The target is an HNH domain-containing protein from Helicobacter cinaedi.

Target sequence: MEKNQDEINNEIRDAKRRYSSLKSRIKKNGGFEFKEFYEWYKEQEKSCYYCGTTEEVLKELFPKKDEDNQQNTDKTQNVKTHKIESKKPSFTGTLHIDRLNPNLGYEPNNCVFACALCNNAKSDMINAENFKKYFGEKMSEFLTALHNDKITNIH

Starting minibinder sequence: MSKEEFKKYVKNLNEDFEIAESFGPKEALEYLEFVAAMAKYSGNEELYKFVEKLIKKEEKKNQ

Folding the sequences together gives this model.
């Protein structure tokens, strides 16, 4: 049975982009090679481990203001970054890859997707397990409320 | 928390706060209250006091 090759290529391209942005931290801290990363990636839902917010919703909340005027982090496109960022948010809707235990490497049992807000709020102040347990739902409620307000107040 | 760790966290806090603020003053205040709750849970008195000052400042702006 023939699979949709465009879908497979897009999945591989997305995985390569995420792995490339992680590679220096893997080199420093240890972690998966690309093949193992790709197997892990395929098993993940594209949502924040802590608050559950999907990457799709995050991108609606934190859209790029102007693609020609922002740093383009997608290296799989032929469009070069040609503009220095000035006074704009560094936030994007793209999920970060976070380590559950920061003393271990980037390995399948130690990596999760995390939204930028959870990643920043948790930092090194609270461990991953306790942040999810005690603050994940609160962040989910906050982001859900923001998203609901945004879609109901479009005029 | 060390002086370096505090400065790093405040930088992270400012990034999130600017985003919350872009949605409105209510959202900005809600985010600060979230961080205050986390600081209290963590026993981080220095951060808690810092964020409480920001909350009071933000409340005055919204009057």
């Amino acid at each position: 049975m023939e699979k949709n090759q465009d879908e497979i290529n897009n999945e591989i391209r997305d995985a390569k982009r995420r792995y490339s942005s992680l590679k220096s931290r893997i080199k420093k801290n240890g972690g998966f090679e690309f093949k193992e990363f790709y197997e892990w990636y395929k098993e993940q839902e594209k949502s924040c481990y802590y608050c559950g917010t999907t990457e799709e919703v995050l991108k609606e909340l934190f859209p790029k203001k102007d693609e020609d005027n922002q740093q383009n982090t997608d290296k799989t496109q032929n469009v070069k970054t040609h503009k220095i960022e000035s006074k704009k948010p560094s936030f994007t809707g793209t999920l970060h890859i976070d380590r559950l235990n920061p003393n271990l490497g980037y390995e399948p049992n130690n990596c999760v997707f995390a939204c930028a807000l959870c990643n920043n709020a948790k930092s090194d102040m609270i461990n991953a397990e306790n942040f999810k347990k005690y603050f994940g739902e609160k962040m989910s409620e906050f982001l859900t409320a923001l998203h609901n307000d945004k879609i109901t107040n479009i005029h | 928390m060390s002086k370096e760790e505090f400065k790093k966290y405040v930088k992270n806090l400012n990034e999130d706060f600017e985003i919350a603020e872009s949605f409105g003053p209510k959202e900005a205040l809600e985010y600060l209250e979230f961080v205050a709750a986390m600081a209290k849970y963590s026993g981080n008195e220095e951060l808690y006091k810092f964020v409480e000052k920001l909350i009071k400042k933000e409340e005055k702006k919204n009057q």

Every structure and outcome here is a model's prediction of the interface, not a lab measurement.

Does binding survive Leu47→Glu intact? No, it is predicted to weaken sharply. Leu47, in the binder's third helix, rests against the target's Met125, and with glutamate there the model finds no convincing way to seat the binder. A charged carboxylate is probably a poor partner for that greasy side chain, so the starting design remains the current lead.

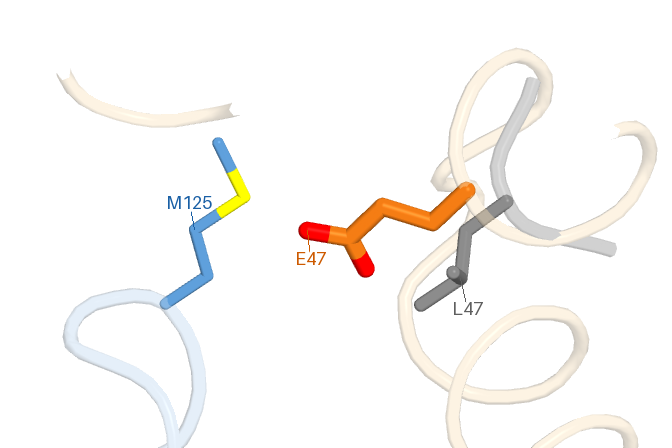
Leu47→Glu beside the target's Met125, with the old side chain in gray, the new one in orange and target residues in blue. These views use one predicted model apiece and draw its polar contacts as dashes; a bond that most other predictions lack is treated as absent in the text.

Does the Phe23→Tyr mutant bind less or more avidly than the current lead? About equally, the model predicts. In the binder's first helix, Phe23 touches the target's Leu61, Phe62 and Leu146. Tyrosine keeps both leucines and trades Phe62 for Lys150, while the binder's Glu15 loses its hydrogen bond to the target's Asn120. The site seems to tolerate a hydroxyl on the ring, but Phe23 stays.

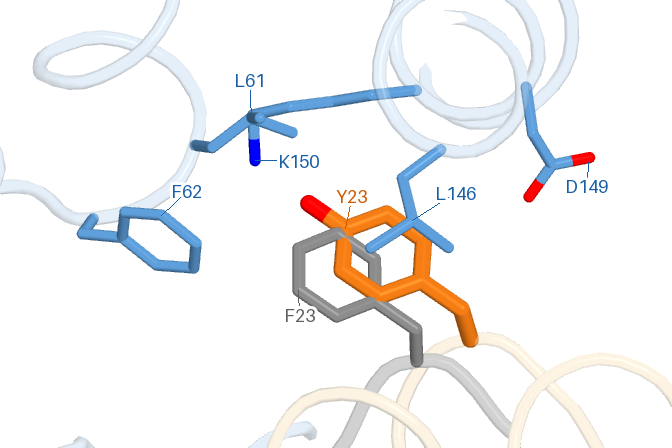
Phe23→Tyr with the target's Leu61, Phe62, Leu146 and Lys150.

Where does Phe23→Met land relative to the current lead? Far below it in predicted binding. Methionine keeps the target's Leu146 and picks up Phe142, but lets go of Leu61 and Phe62. Being hydrophobic is apparently not enough: a broad, rigid ring may bridge this patch in a way that a flexible chain does not.

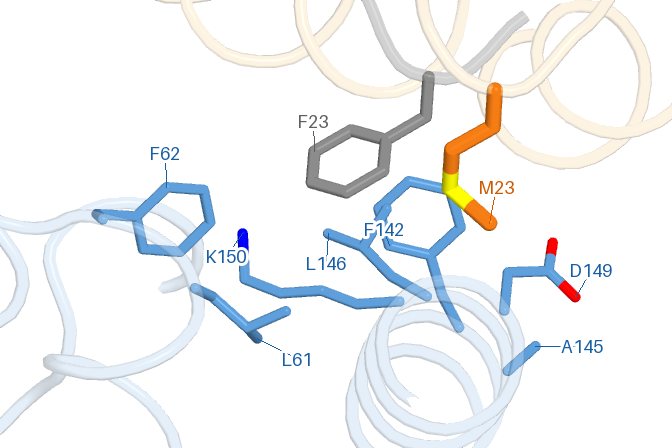
Phe23→Met with the target's Leu61, Phe62, Phe142 and Leu146.

Does the Tyr41→His mutant bind more tightly than the current lead? No, it is predicted to bind less tightly. Tyr41, in the binder's second helix, lies against the target's Ile126, Tyr134 and Phe135 and hydrogen-bonds to Asn130. The smaller histidine keeps only the aromatic neighbors, and the binder's Phe23 also slips off the target's Phe62. These losses may contribute in this design, and the mutation is dropped.

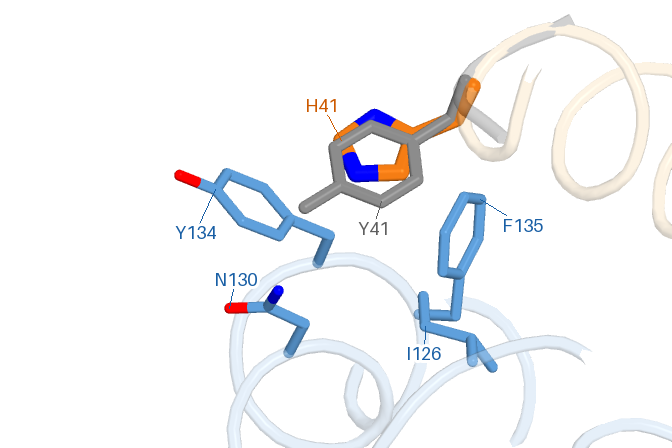
Tyr41→His with the target's Ile126, Asn130, Tyr134 and Phe135.

Does binding hold up under Glu30→Gly? No, the predicted loss is large. Glu30, in the binder's second helix, leans on the target's Phe142, and the mutant has no reliably modelled position on the target. Glycine removes the side chain and also tends to loosen helices, so either effect could be responsible.

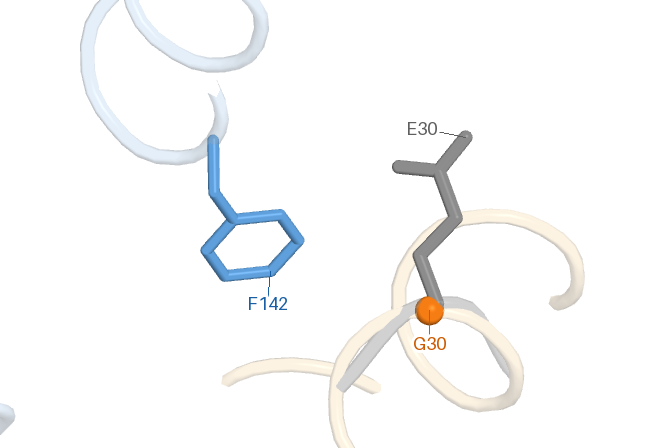
Glu30→Gly, with the mutant laid onto the earlier design's pose beside the target's Phe142.

Is the Tyr41→Phe mutant a less or more avid binder than the current lead? More avid, according to the prediction. Removing the hydroxyl gives up the hydrogen bond to the target's Asn130, but the ring still touches that residue along with Ile126, Tyr134 and Phe135. The bond looks dispensable in these largely nonpolar surroundings. This mutant becomes the current lead.

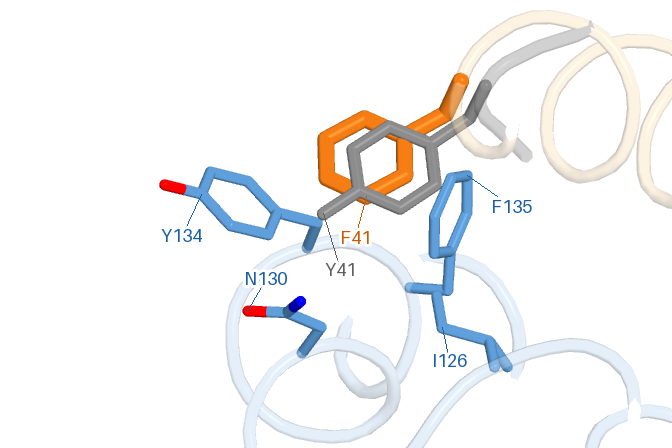
Tyr41→Phe with the target's Ile126, Asn130, Tyr134 and Phe135.

Where does Pro25→Leu fall against the current lead? Below it, by the model's estimate. Neither residue makes lasting contact with the target from this spot early in the binder's second helix. Elsewhere, the binder's Met38 and Ser42 gain contacts, while Asn12 and Glu15 lose hydrogen bonds to the target's Ser123 and Asn120. The effect is presumably indirect, perhaps because proline helps set the start of the helix. Pro25 stays.

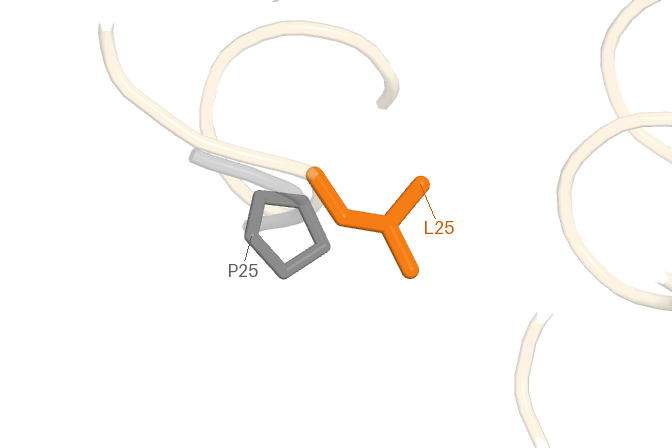
Pro25→Leu, with no target residue close enough to be drawn.

Does the Glu27→Pro mutant bind more tightly than the current lead? Yes, tighter binding is predicted. Glu27 touches the target's Leu146 but also brings a negative charge close to Asp149. Proline removes that charge, keeps Leu146 and adds Phe142, and its ring is easily accommodated near a helix's start. The changes elsewhere match those seen with Pro25→Leu, which suggests that the benefit is local. The new lead carries Glu27→Pro/Tyr41→Phe.

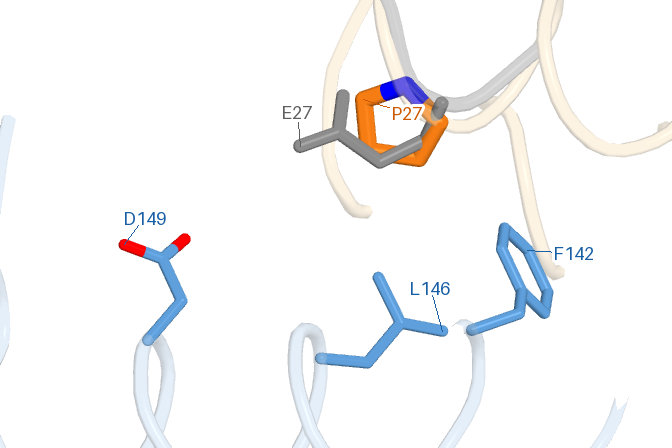
Glu27→Pro with the target's Phe142, Leu146 and Asp149.

Does binding come through Met38→Val intact? Yes, and it is predicted to improve. From the binder's second helix, Met38 reaches the target's Ala121, Met125, Ile126, Phe131 and Phe135. Valine gives up Ala121 and Ile126, while the binder's Phe34 now meets Ala121. The contacts alone do not explain the gain, though a branched side chain may have less freedom to lose on binding than methionine. Val38 joins the current lead.

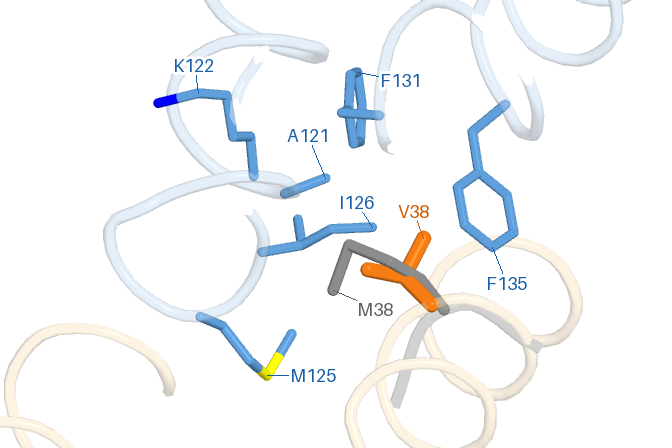
Met38→Val with the target's Ala121, Met125, Ile126, Phe131 and Phe135.

Does Leu47→Phe make the binder less or more avid than the current lead? Less avid, in the model. Phenylalanine still meets the target's Met125, but the binder's Tyr9 loses its contact and backbone hydrogen bond with the target's Ala121. New polar links from the binder's Lys8 and Tyr9 to the target's Asp124 apparently fail to compensate. The bulkier ring may disturb this corner, so Leu47 is kept.

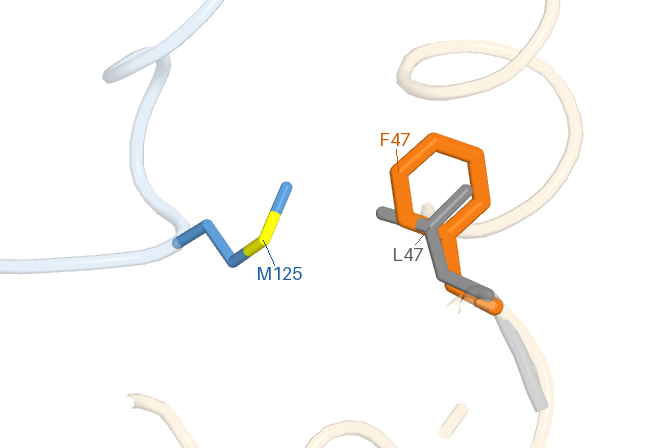
Leu47→Phe beside the target's Met125.

Where does Ile19→Val stand relative to the current lead? On par in predicted binding. Both side chains reach from the binder's first helix to the target's Phe62 and Phe91. Valine is one carbon smaller but similarly branched and nonpolar, which seems sufficient for these rings. With no clear gain, Ile19 remains.

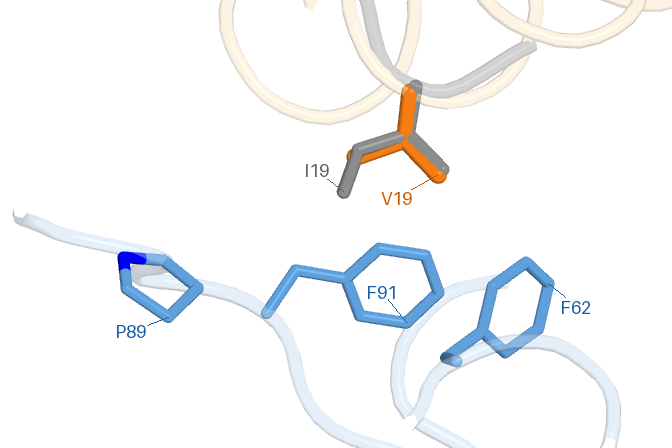
Ile19→Val with the target's Phe62, Pro89 and Phe91.

Does the Tyr9→Thr mutant hold the target more tightly than the current lead? No, far less tightly, the model predicts. Tyr9, in the binder's first helix, lies against the target's Ala121, Ser123 and Met125 and hydrogen-bonds to the backbone of Ala121. Threonine merely grazes Ser123, and the binder's Val38 also parts from Met125. Threonine has a hydroxyl too, but probably lacks the reach and surface to stand in for tyrosine.

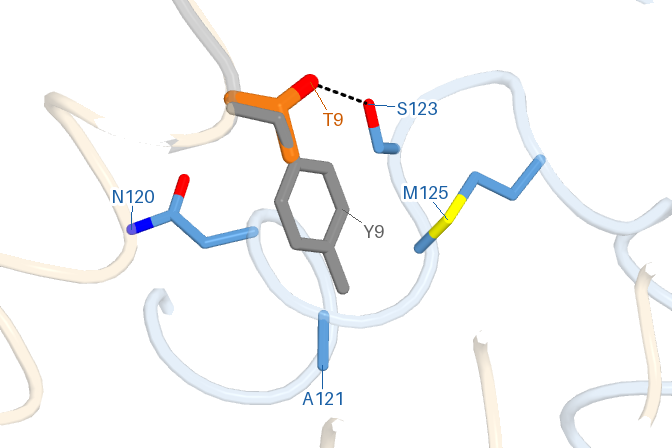
Tyr9→Thr with the target's Asn120, Ala121, Ser123 and Met125.

Does binding survive Asp16→Leu intact? No, its predicted strength falls steeply. Asp16, in the binder's first helix, touches the target's Leu117 and hydrogen-bonds to Asn120. Leucine spreads across Phe91, Ala116, Leu117 and Asn120 but cannot make that bond, and the binder's Asn12 also loses touch with Asn120. The target's amide seems to need a polar partner here, which extra hydrophobic contact does not replace.

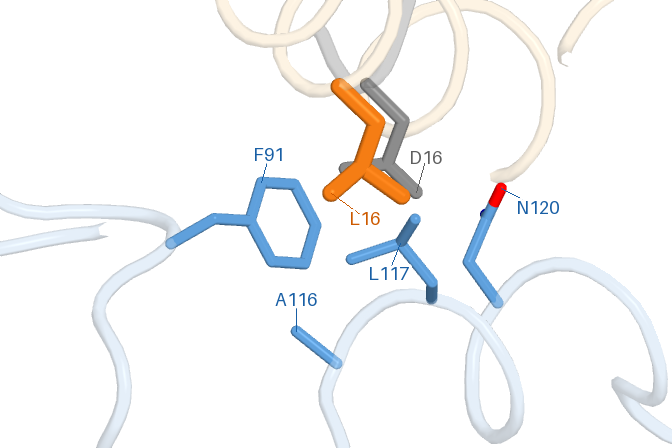
Asp16→Leu with the target's Phe91, Ala116, Leu117 and Asn120.

Does the Phe41→His mutant bind less or more avidly than the current lead? The prediction has them about equal, so Phe41 stays. Histidine again keeps the target's Tyr134 and Phe135 while losing Ile126 and Asn130. Yet it was a setback earlier, even against tyrosine. The contacts do not explain the difference, although the lead's Pro27 and Val38 may have made this position more forgiving.

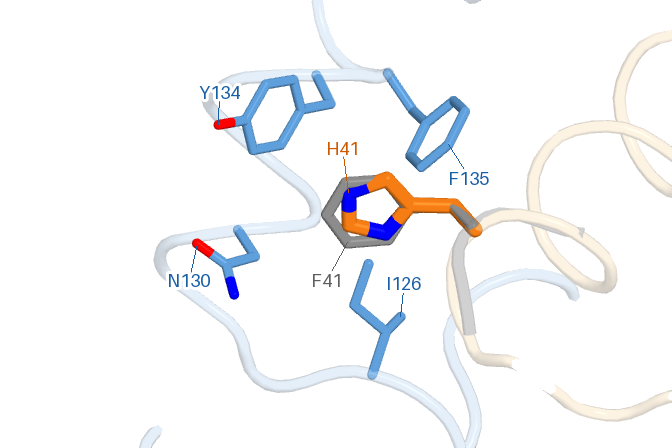
Phe41→His with the target's Ile126, Asn130, Tyr134 and Phe135.

Where does Phe23→Ile land relative to the current lead? Far below it, as modelled. Isoleucine retains only the target's Leu146, losing Leu61 and Phe62, and the binder's Pro27 and Val38 shed contacts too. Together with the methionine and tyrosine mutants, this suggests that position 23 needs an aromatic ring able to span from Leu146 to Leu61.

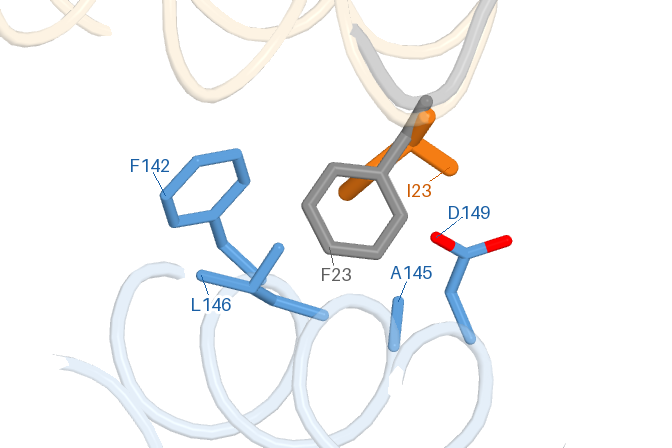
Phe23→Ile, with the old binder laid onto the new pose beside the target's Phe142, Ala145, Leu146 and Asp149.

Does the Phe34→Val mutant bind more tightly than the current lead? No, much weaker binding is predicted. Phe34 projects from the binder's second helix into a pocket lined by the target's Ala121, Phe131, Phe135, Lys138 and Met139. Valine reaches only Lys138, probably leaving a hydrophobic hollow unfilled. A new contact between the binder's Ala37 and the target's Phe135 does not rescue it.

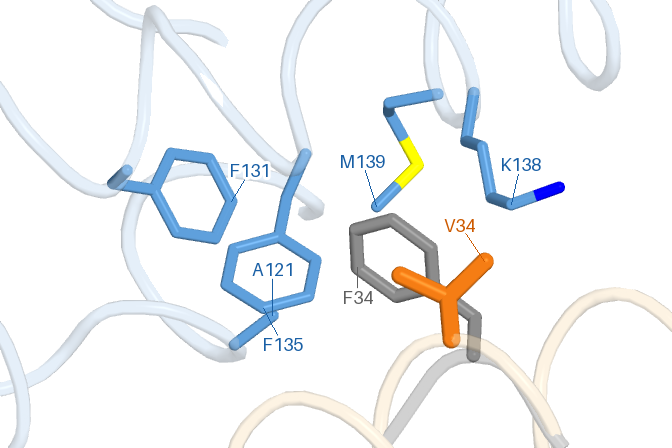
Phe34→Val with the target's Ala121, Phe131, Phe135, Lys138 and Met139.

Does binding withstand Asn12→Gln? Yes, it is predicted to stay essentially intact. Both residues touch the target's Asn120 from the binder's first helix. Glutamine offers the same amide on a slightly longer arm, and the site seems indifferent to the extra length. The current lead keeps Asn12.

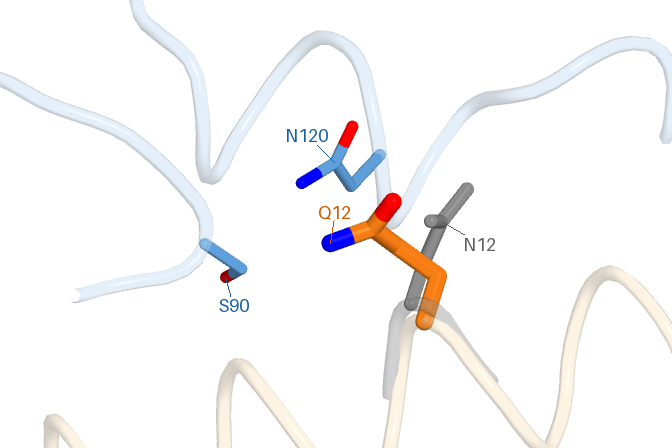
Asn12→Gln with the target's Ser90 and Asn120.

Is the Val38→Leu mutant less or more avid than the current lead? About equally avid, the model predicts, so Val38 stays. Leucine regains the target's Ala121 and Ile126, while the binder's Phe34 loses Ala121 and its Phe41 loses the target's Asn130. Leucine thus touches the same residues as methionine did, yet fares like valine. That hints that branching or lower flexibility matters more here than reach.

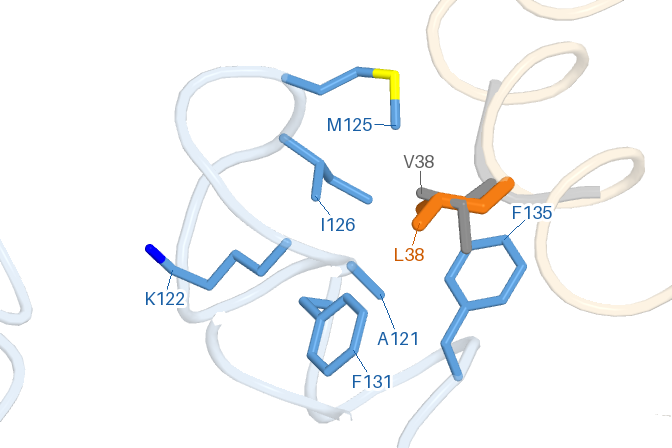
Val38→Leu with the target's Ala121, Met125, Ile126, Phe131 and Phe135.

The best design overall carries Glu27→Pro/Met38→Val/Tyr41→Phe. It is predicted to bind far better than the starting design, with a confidently modelled interface.

Final sequence: MSKEEFKKYVKNLNEDFEIAESFGPKPALEYLEFVAAVAKFSGNEELYKFVEKLIKKEEKKNQ

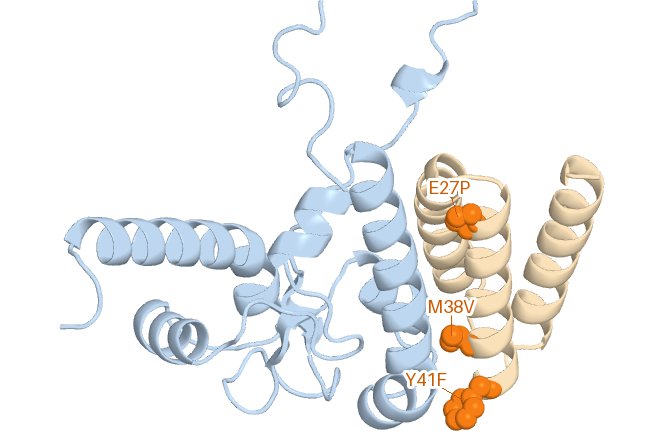
The final complex, with the target in pale blue, the binder in pale orange and the side chains that differ from the start as orange spheres.

For this target, the predictions favor a mostly hydrophobic face anchored by aromatic rings. The binder's Phe34 fills the pocket around the target's Phe131, Phe135 and Met139. Binder position 23 needs phenylalanine or tyrosine to span the target's Leu61 and Leu146, and the binder's Tyr9 supplies both a ring and a hydrogen bond to the backbone of the target's Ala121. The binder's Asp16 is the polar residue to preserve, paired with the target's Asn120.

Around these anchors, the model favors valine or leucine at binder position 38, leucine at 47 against the target's Met125, and proline at both 25 and 27. Phenylalanine suits position 41, with histidine comparable only in the later design. Position 19 accepts isoleucine or valine, and position 12 either asparagine or glutamine.

The predictions argue against nonaromatic replacements for the anchoring rings, leucine in place of Asp16, glycine at 30, and glutamate or a bulky ring at 47. They also suggest keeping negative charge at position 27 away from the target's Asp149. Touching more of the target is no guarantee of better predicted binding, since each side chain has to suit the shape and chemistry of its neighbors.